Tuning a nanobody against the nonribosomal peptide synthetase ecdA

The target is ecdA, possibly just one domain of it: MTPMEEFSTFTWMDLSEPPEWNDVEACIKFLGEKGVVIDDVKCFDQVTNLKRFTERCNRDEEFSGLQVHQKWTKYFEKAKSIACYLELLNIAQFVFALSSHNANVERVSH

The starting binder is a 113-residue nanobody: DVQLVESGGGLVQPGGSLRLSCAASESEFSRKNMAWYRQGPGEQRELVAVIFSSGRPAYADSVKGRFTISRDNAKNMVYLLMSNLRPEDTAVYYCNRGAYGPWGQGTQVTVSS

Modelled complex:
Amino acid sequence: MTPMEEFSTFTWMDLSEPPEWNDVEACIKFLGEKGVVIDDVKCFDQVTNLKRFTERCNRDEEFSGLQVHQKWTKYFEKAKSIACYLELLNIAQFVFALSSHNANVERVSH
Amino acid sequence: DVQLVESGGGLVQPGGSLRLSCAASESEFSRKNMAWYRQGPGEQRELVAVIFSSGRPAYADSVKGRFTISRDNAKNMVYLLMSNLRPEDTAVYYCNRGAYGPWGQGTQVTVSS
């Protein structure tokens, strides 16, 4: 599987648009193939919260201009107060590790 | 504009069964994921079951093996068949598209001996 194919599975994570469950579900299936198990019911609820957050925050030009990891940091800071974020955290930790690895590889000339 | 009307609640003894119905006035209903939530006295609303647009169901651990969610796309209906009911299932039950948008009035389920 190429980095571009994996990246397209994670496109929803840039939060430029509110995420839809079908996009996240495809990501969960991919993670399952890699041995990372995500609870559907808990994650469905967490995605609903994330969708509301991004809808509200994307109206703010300062938020829209943030880097992807900064957007996720702001979400998790808010989500701590409701204690309902672990499935999304597991997804984000996996994807950011993968994206960081791919970016480093691409920056190194062959 | 989305309207959700829950029905089928009632008083039932432990071990009993009820079938809840949700009528949704929703365009493109067949493409929407639908869910049942419940809220007990003094509790926060919690997700009980979801029926995805694909037809695949998923359940909270507290109700697995006892509840069955289903949908009828021709009639824009969602159902929740509750079996082997317990006192802790007492709650107002709501349907929604994942806790997004307006809520219906719900339907009361009371499990008491």

The site is a largely helical surface where the target's Trp21, Val41 and Phe44 lie among charged side chains. The nanobody's Asn33 (CDR1), Val50 and Phe52 (CDR2) gather around target Phe44, and its Arg56 forms salt bridges with target Glu25 and Asp40. Framework Leu47 rests on target Val41 and Asp45, while CDR3 meets target Thr48 and Arg52. Numbering runs sequentially along each chain, not by an antibody scheme, and every mutation is in the nanobody.

All structures here are predicted, and the binding outcomes are computed from them, not measured.

1. The first step combines N33T, S53I, Y59L and R97K. Asn33 rests on target Phe44, Tyr59 and Arg97 graze target Val41 and Phe44 respectively, and Ser53 has no lasting contact. Applied to this binder, the set is predicted to be highly detrimental to binding. The variant has no reliable placement on the target. Branched threonine may fit poorly against Phe44, but any of the four could be responsible.

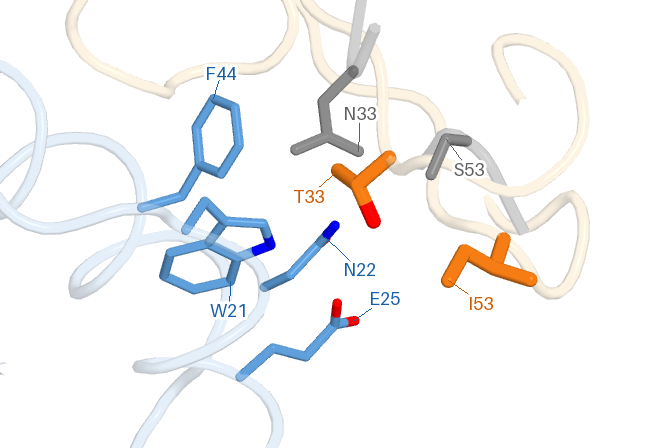
N33T and S53I near target Trp21, Glu25 and Phe44, with old side chains gray, new ones orange and target residues blue. Each close-up shows one of several predicted models, with close polar atoms joined by dashes; the text follows the consensus of the predictions, so the two can differ.

2. R56N and A99E change CDR2 and CDR3 together. Arg56 pairs with target Glu25 and Asp40, and the backbone of Ala99 hydrogen-bonds to target Arg52. The computed verdict is sharply reduced binding, with no dependable pose. Short, neutral asparagine cannot replace those salt bridges, which may be explanation enough. The pair says little about Glu99 itself.

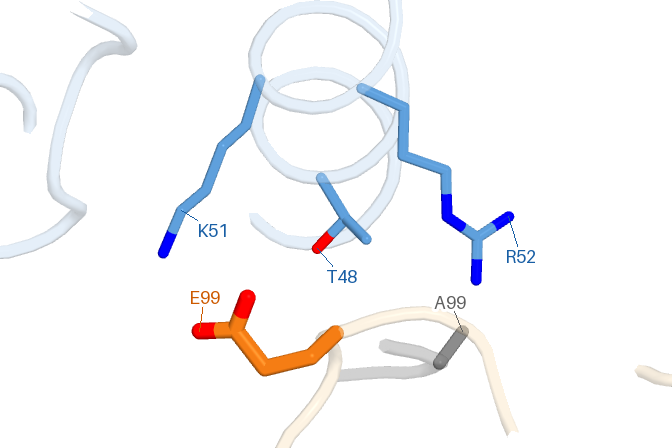
A99E, overlaid on the earlier pose, near target Thr48, Lys51 and Arg52.

3. A35M enlarges a CDR1 residue that brushes target Phe44, while V50A shrinks one that sits firmly against it. Together they likely make a much looser binder than the starting design. The prediction settles on no clear arrangement. Alanine probably leaves a gap beside the ring, and methionine may crowd it.

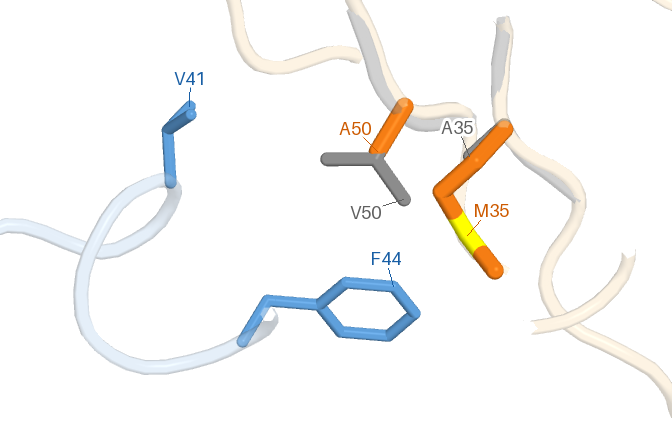
A35M and V50A, overlaid on the earlier pose, near target Val41 and Phe44.

4. G98I and Y100E both fall in CDR3, where Gly98 makes a backbone hydrogen bond to target Thr48 and Tyr100 lies against target Arg52. The pair is predicted to be very harmful to binding, and no trustworthy complex emerges. Glycine lets a backbone bend freely and approach a helix closely, which bulky isoleucine may prevent.

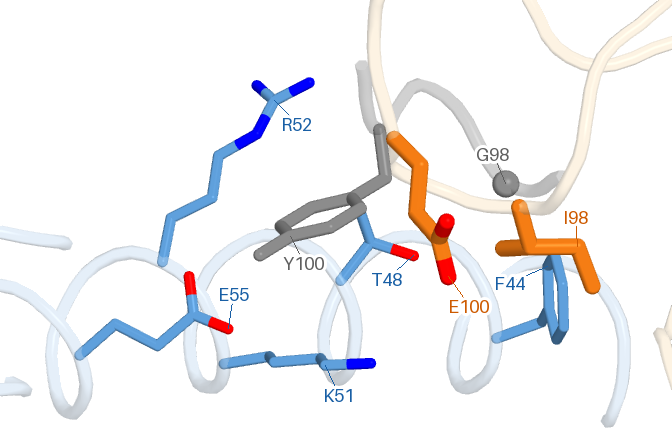
G98I and Y100E, overlaid on the earlier pose, near target Phe44, Thr48 and Arg52.

5. This step brings R31K, S54H, A58G and Y100V. Arg31 and Ser54 have no consistent contacts, Ala58 skims target Asp40 and Val41, and Tyr100 leans on target Arg52. The predicted verdict is improved binding, and all four are carried forward. His54 hydrogen-bonds to target Glu25, which Arg56 lets go. Val50 gains contact with target Val41, and Phe52 with target Asp40. Gly58 still skims Val41, Val100 just reaches target Lys51, and Lys31 stays uninvolved. Histidine's longer reach and a snugger CDR2 plausibly help, though no mutation is isolated.

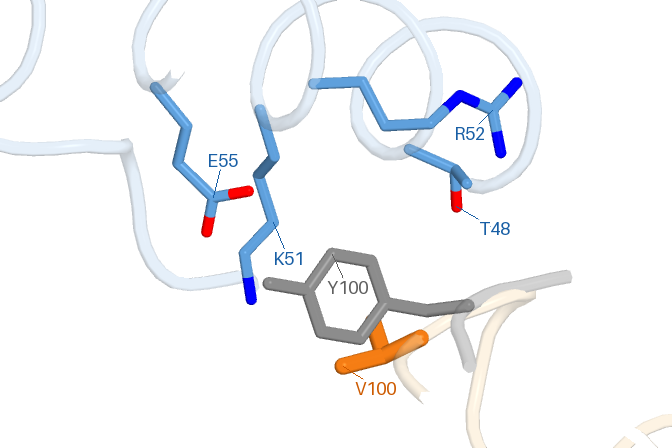
Y100V near target Thr48, Lys51, Arg52 and Glu55.

6. R56H and G98N alter the salt bridge to target Asp40 and the residue whose backbone bonds to target Thr48. They likely make a looser binder than the best design so far, the one from step 5. The pose becomes uncertain. Histidine is shorter than arginine and mostly uncharged, and asparagine may intrude where glycine fits.

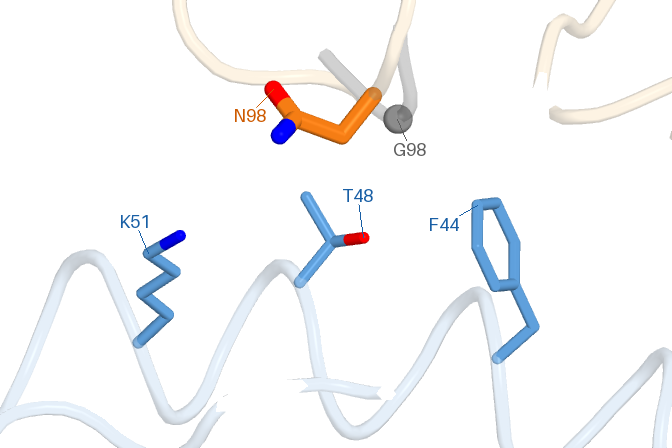
G98N near target Phe44, Thr48 and Lys51.

7. H54S restores the original serine at the hydrogen bond to target Glu25, and G58N adds a side chain at a light contact with target Val41. Applied to this binder, they are predicted to be strongly detrimental, leaving no credible pose. The starting design docks with Ser54, so losing the hydrogen bond may be only part of the story. Asn58 could also crowd Val41.

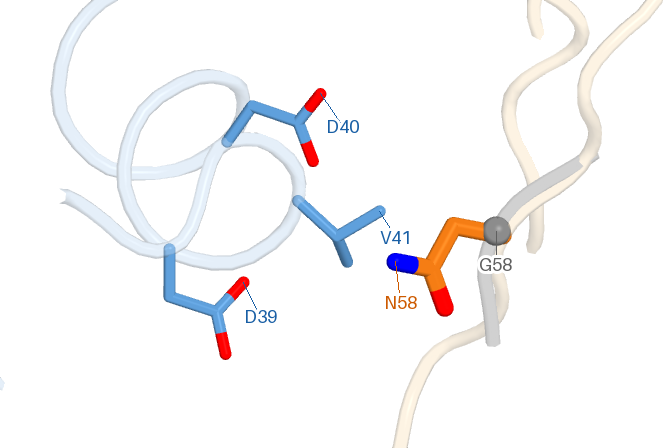
G58N near target Asp39, Asp40 and Val41.

8. A35V and G98L add hydrophobic bulk where Ala35 grazes target Phe44 and Gly98 bonds to target Thr48. The computed verdict is greatly reduced binding, without a well-defined complex. Both positions have now done badly with different enlargements, suggesting that space is tight at one or both.

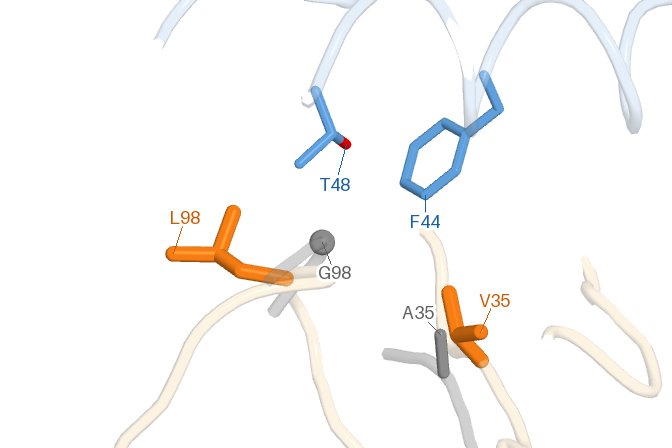
A35V and G98L near target Phe44 and Thr48.

9. Next come V50I, F52N, Y59N and G98L. Val50 contacts target Val41 and Phe44, while Phe52 spans target Trp21, Asp40 and Phe44. Tyr59 brushes target Val41, and Gly98 bonds to target Thr48. The result is likely a far looser binder, and it cannot be placed reliably. Losing the ring between two target aromatics is a plausible cause, as is leucine at 98.

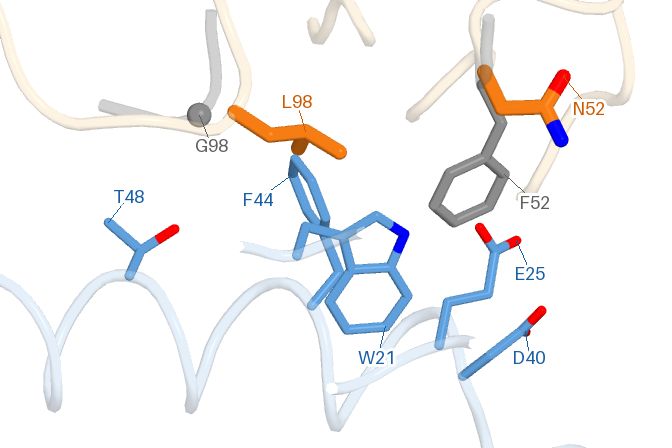
F52N and G98L, overlaid on the earlier pose, near target Trp21, Phe44 and Thr48.

10. F52E, R56N, Y59M and A99T change the residues that meet, respectively, the target's aromatic pair, Asp40, Val41 (lightly) and Arg52. The combination is predicted to be severely detrimental to binding, and its docking is unresolved. Glutamate would put a negative charge near target Asp40 just as Arg56's balancing positive charge disappears.

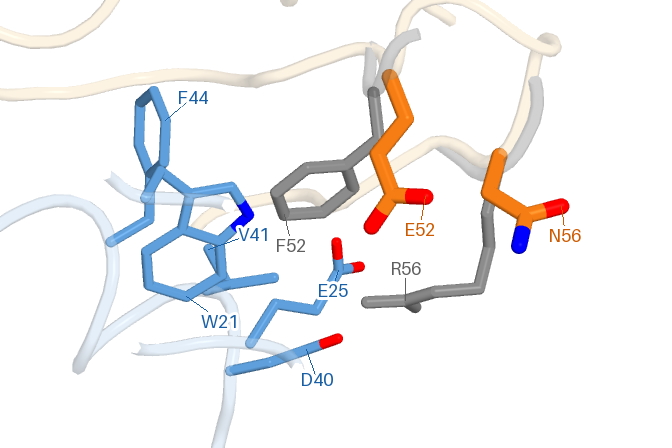
F52E and R56N, overlaid on the earlier pose, near target Trp21, Asp40 and Phe44.

11. N33S, H54S, G58A and G101S all introduce small residues. Asn33 touches target Phe44, His54 bonds to target Glu25, Gly58 skims target Val41, and Gly101 has no regular partner. The predicted verdict is much weaker binding, with no convincing pose. Undoing both CDR2 changes from step 5 while trimming Asn33 may remove too much support. Ser101 cannot be judged in this company.

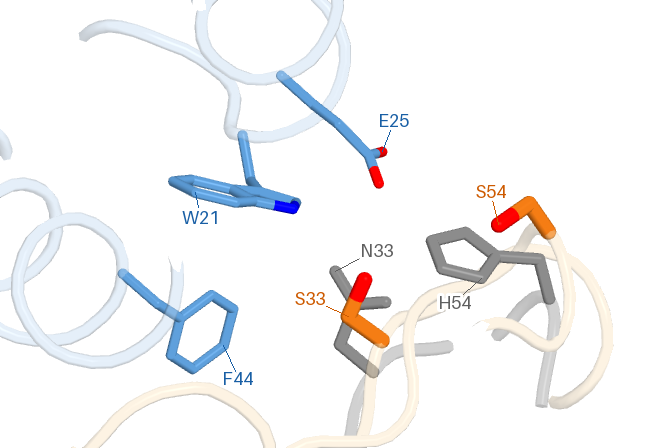
N33S and H54S near target Trp21, Glu25 and Phe44.

12. N33F, G58D, G98Y and A99L enlarge residues facing target Phe44, Val41, Thr48 and Arg52, in that order. They likely make a much looser binder than the best design so far. No clear binding mode survives. Two new rings may overfill the interface, and Asp58 would approach the acidic target Asp39 and Asp40.

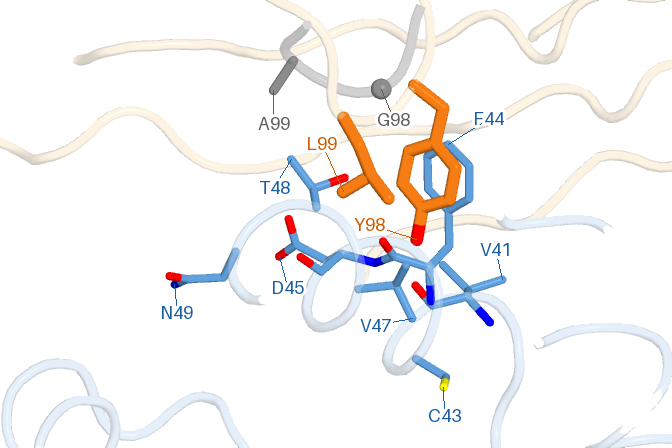
G98Y and A99L, overlaid on the earlier pose, near target Phe44, Asp45 and Thr48.

13. N33E and F52P replace two residues that contact target Phe44, with Phe52 also touching target Trp21 and Asp40. Applied here, the pair is predicted to be highly damaging to binding, and the complex is poorly defined. Proline gives up the aromatic surface and may distort CDR2, while glutamate brings a charge to a nonpolar ring.

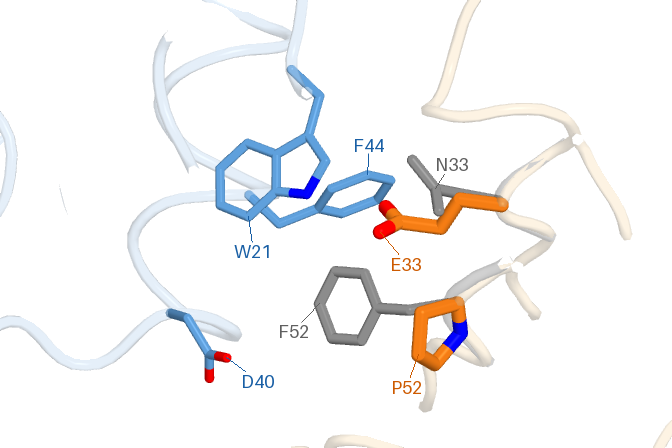
N33E and F52P, overlaid on the earlier pose, near target Trp21, Asp40 and Phe44.

14. Y59G removes a ring that only brushes target Val41, and A99D adds an acid where the backbone bonds to target Arg52. The computed verdict is improved binding, so this becomes the best design so far. Gly59 keeps the light contact, and Asp99 rests against target Thr48 in place of the Arg52 bond. A negative charge may suit the nearby target Lys51 and Arg52, but no salt bridge appears, and the contacts do not really explain the gain.

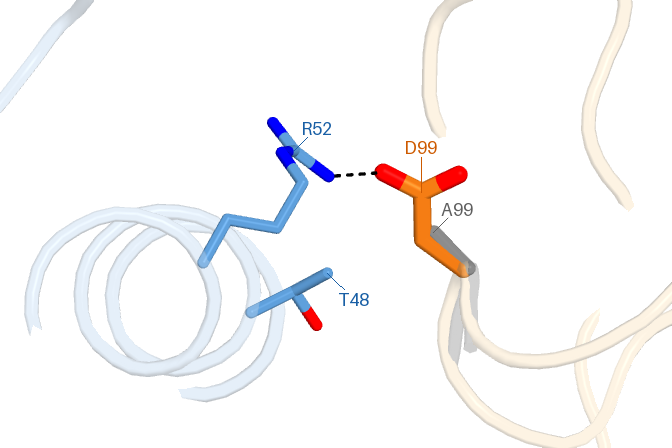
A99D near target Thr48 and Arg52.

15. A35G strips the methyl group that grazes target Phe44, and R56E reverses the charge paired with target Asp40. The mutations likely make a far looser binder than the step 14 design, with no dependable placement. Repulsion between Glu56 and the target's Asp40 and Glu25 is the natural suspect.

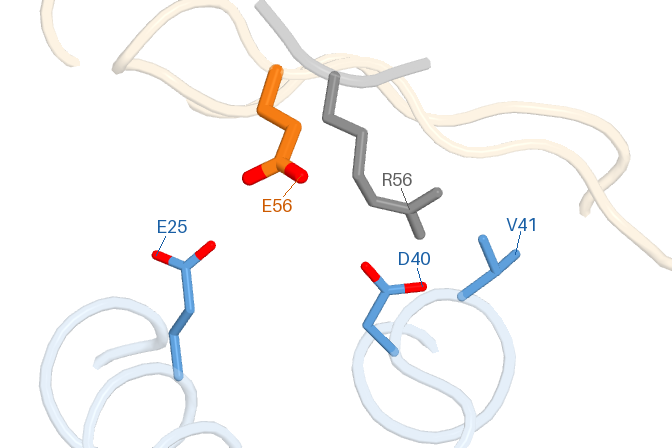
R56E near target Glu25, Asp40 and Val41.

16. F52L and R56K keep the hydrophobic character facing target Trp21 and Phe44 and the positive charge facing target Asp40. They are predicted to be strongly detrimental to binding, and the pose is unresolved. Shape apparently matters at one or both positions: leucine lacks a flat ring, and lysine lacks arginine's reach and forked hydrogen-bonding tip.

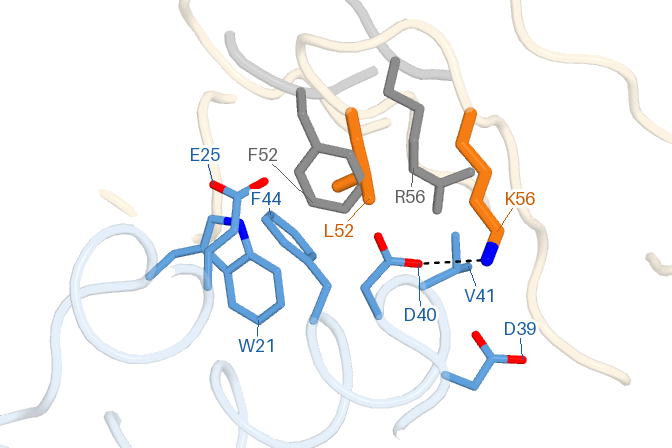
F52L and R56K near target Trp21, Asp40 and Phe44.

17. N33W, R56M, G59I and D99Q alter the contacts with target Phe44, Asp40, Val41 and Thr48, respectively. The predicted verdict is greatly reduced binding, and the variant finds no reliable position. Methionine cannot make the salt bridge and tryptophan may be too large, though four changes at once blur the cause.

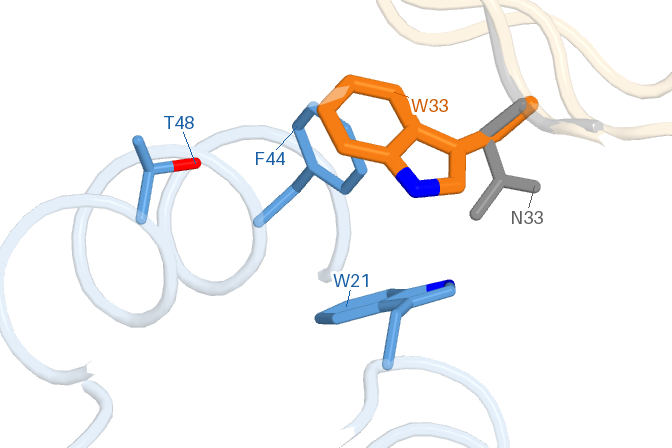
N33W, overlaid on the earlier pose, near target Trp21, Phe44 and Thr48.

18. N33R lengthens a side chain lying on target Phe44, and F52Y adds a hydroxyl to the ring against target Trp21, Asp40 and Phe44. This likely makes a much looser binder, again without a trustworthy pose. The aromatic patch may have little room for either arginine's charged bulk or an extra polar group.

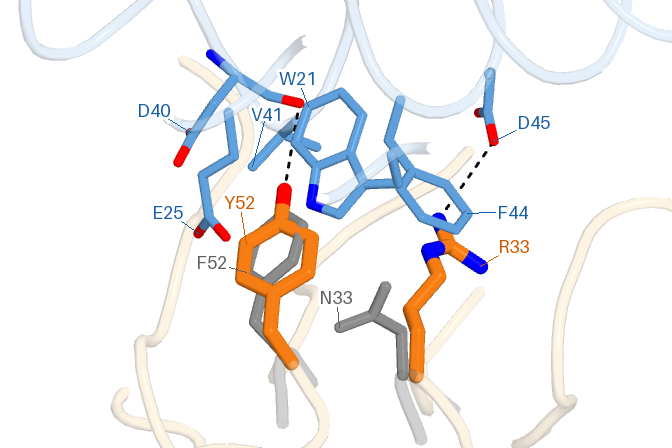
N33R and F52Y near target Trp21, Asp40 and Phe44.

19. D99E lengthens the acid resting on target Thr48, and G101S changes a residue with no lasting contact. Applied to this binder, the pair is predicted to be beneficial, and both are kept. Glu99 forms a salt bridge with target Lys51, despite coming close to the like-charged target Glu20. Gly98 gains a backbone bond to Lys51, Val100 settles against Lys51 and target Arg52, and framework Asp61 no longer crowds target Asp39. Glutamate's extra reach probably helps, though Ser101, still without a partner, could shape the loop. Glu99 also appeared in step 2, which points to R56N as the likelier problem there.

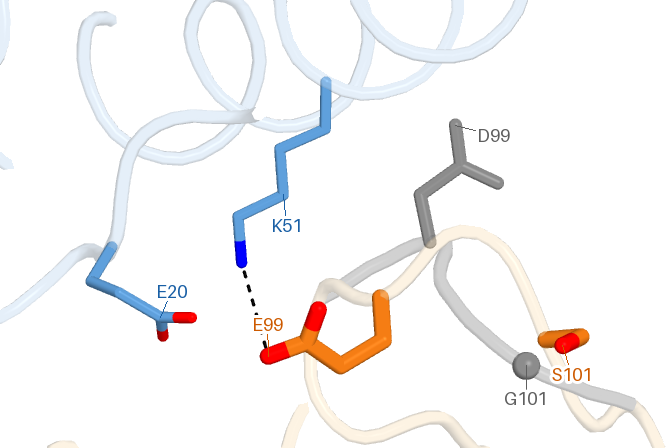
D99E and G101S near target Glu20 and Lys51, with the old binder overlaid on the new pose.

The best design overall comes from step 19: DVQLVESGGGLVQPGGSLRLSCAASESEFSKKNMAWYRQGPGEQRELVAVIFSHGRPGGADSVKGRFTISRDNAKNMVYLLMSNLRPEDTAVYYCNRGEVSPWGQGTQVTVSS

It carries R31K, S54H, A58G, Y59G, A99E, Y100V and G101S. It is predicted to bind far better than the starting nanobody, with moderate confidence in the modelled interface.

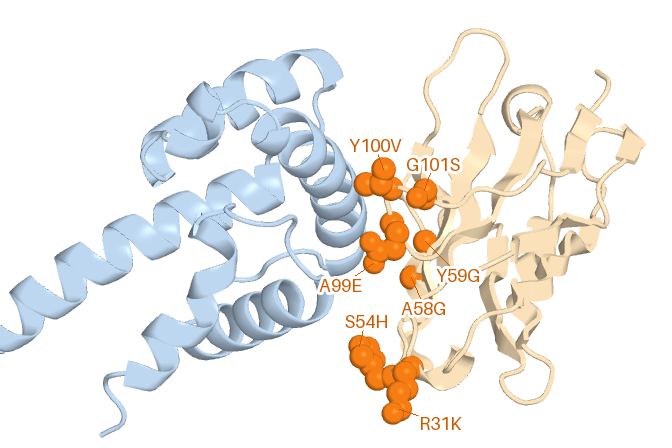
The final complex, with the target pale blue, the binder pale orange and side chains that differ from the start as orange spheres.

So what does this target want? Around its Trp21, Val41 and Phe44, the predictions favor a close-fitting cluster of binder Phe52, Val50 and Asn33, with small Ala35 alongside. At the acidic edge, they favor Arg56 for target Asp40 and a hydrogen-bonding His54 for target Glu25. In the framework, Leu47 rests on target Asp45 and Asp61 pairs with target Lys42. Along the target's Thr48, Lys51, Arg52 and Glu55, they favor Gly98 for backbone hydrogen bonds, an acid at 99 long enough to reach Lys51, and a compact valine at 100. Glycines suit 58 and 59, beside target Val41.

The predictions argue against adding a side chain at 98, removing or reversing the charge at 56, and disturbing the cluster around Phe44, even conservatively. Every step changes several residues, so these preferences are inferences from combinations, and real binding remains untested.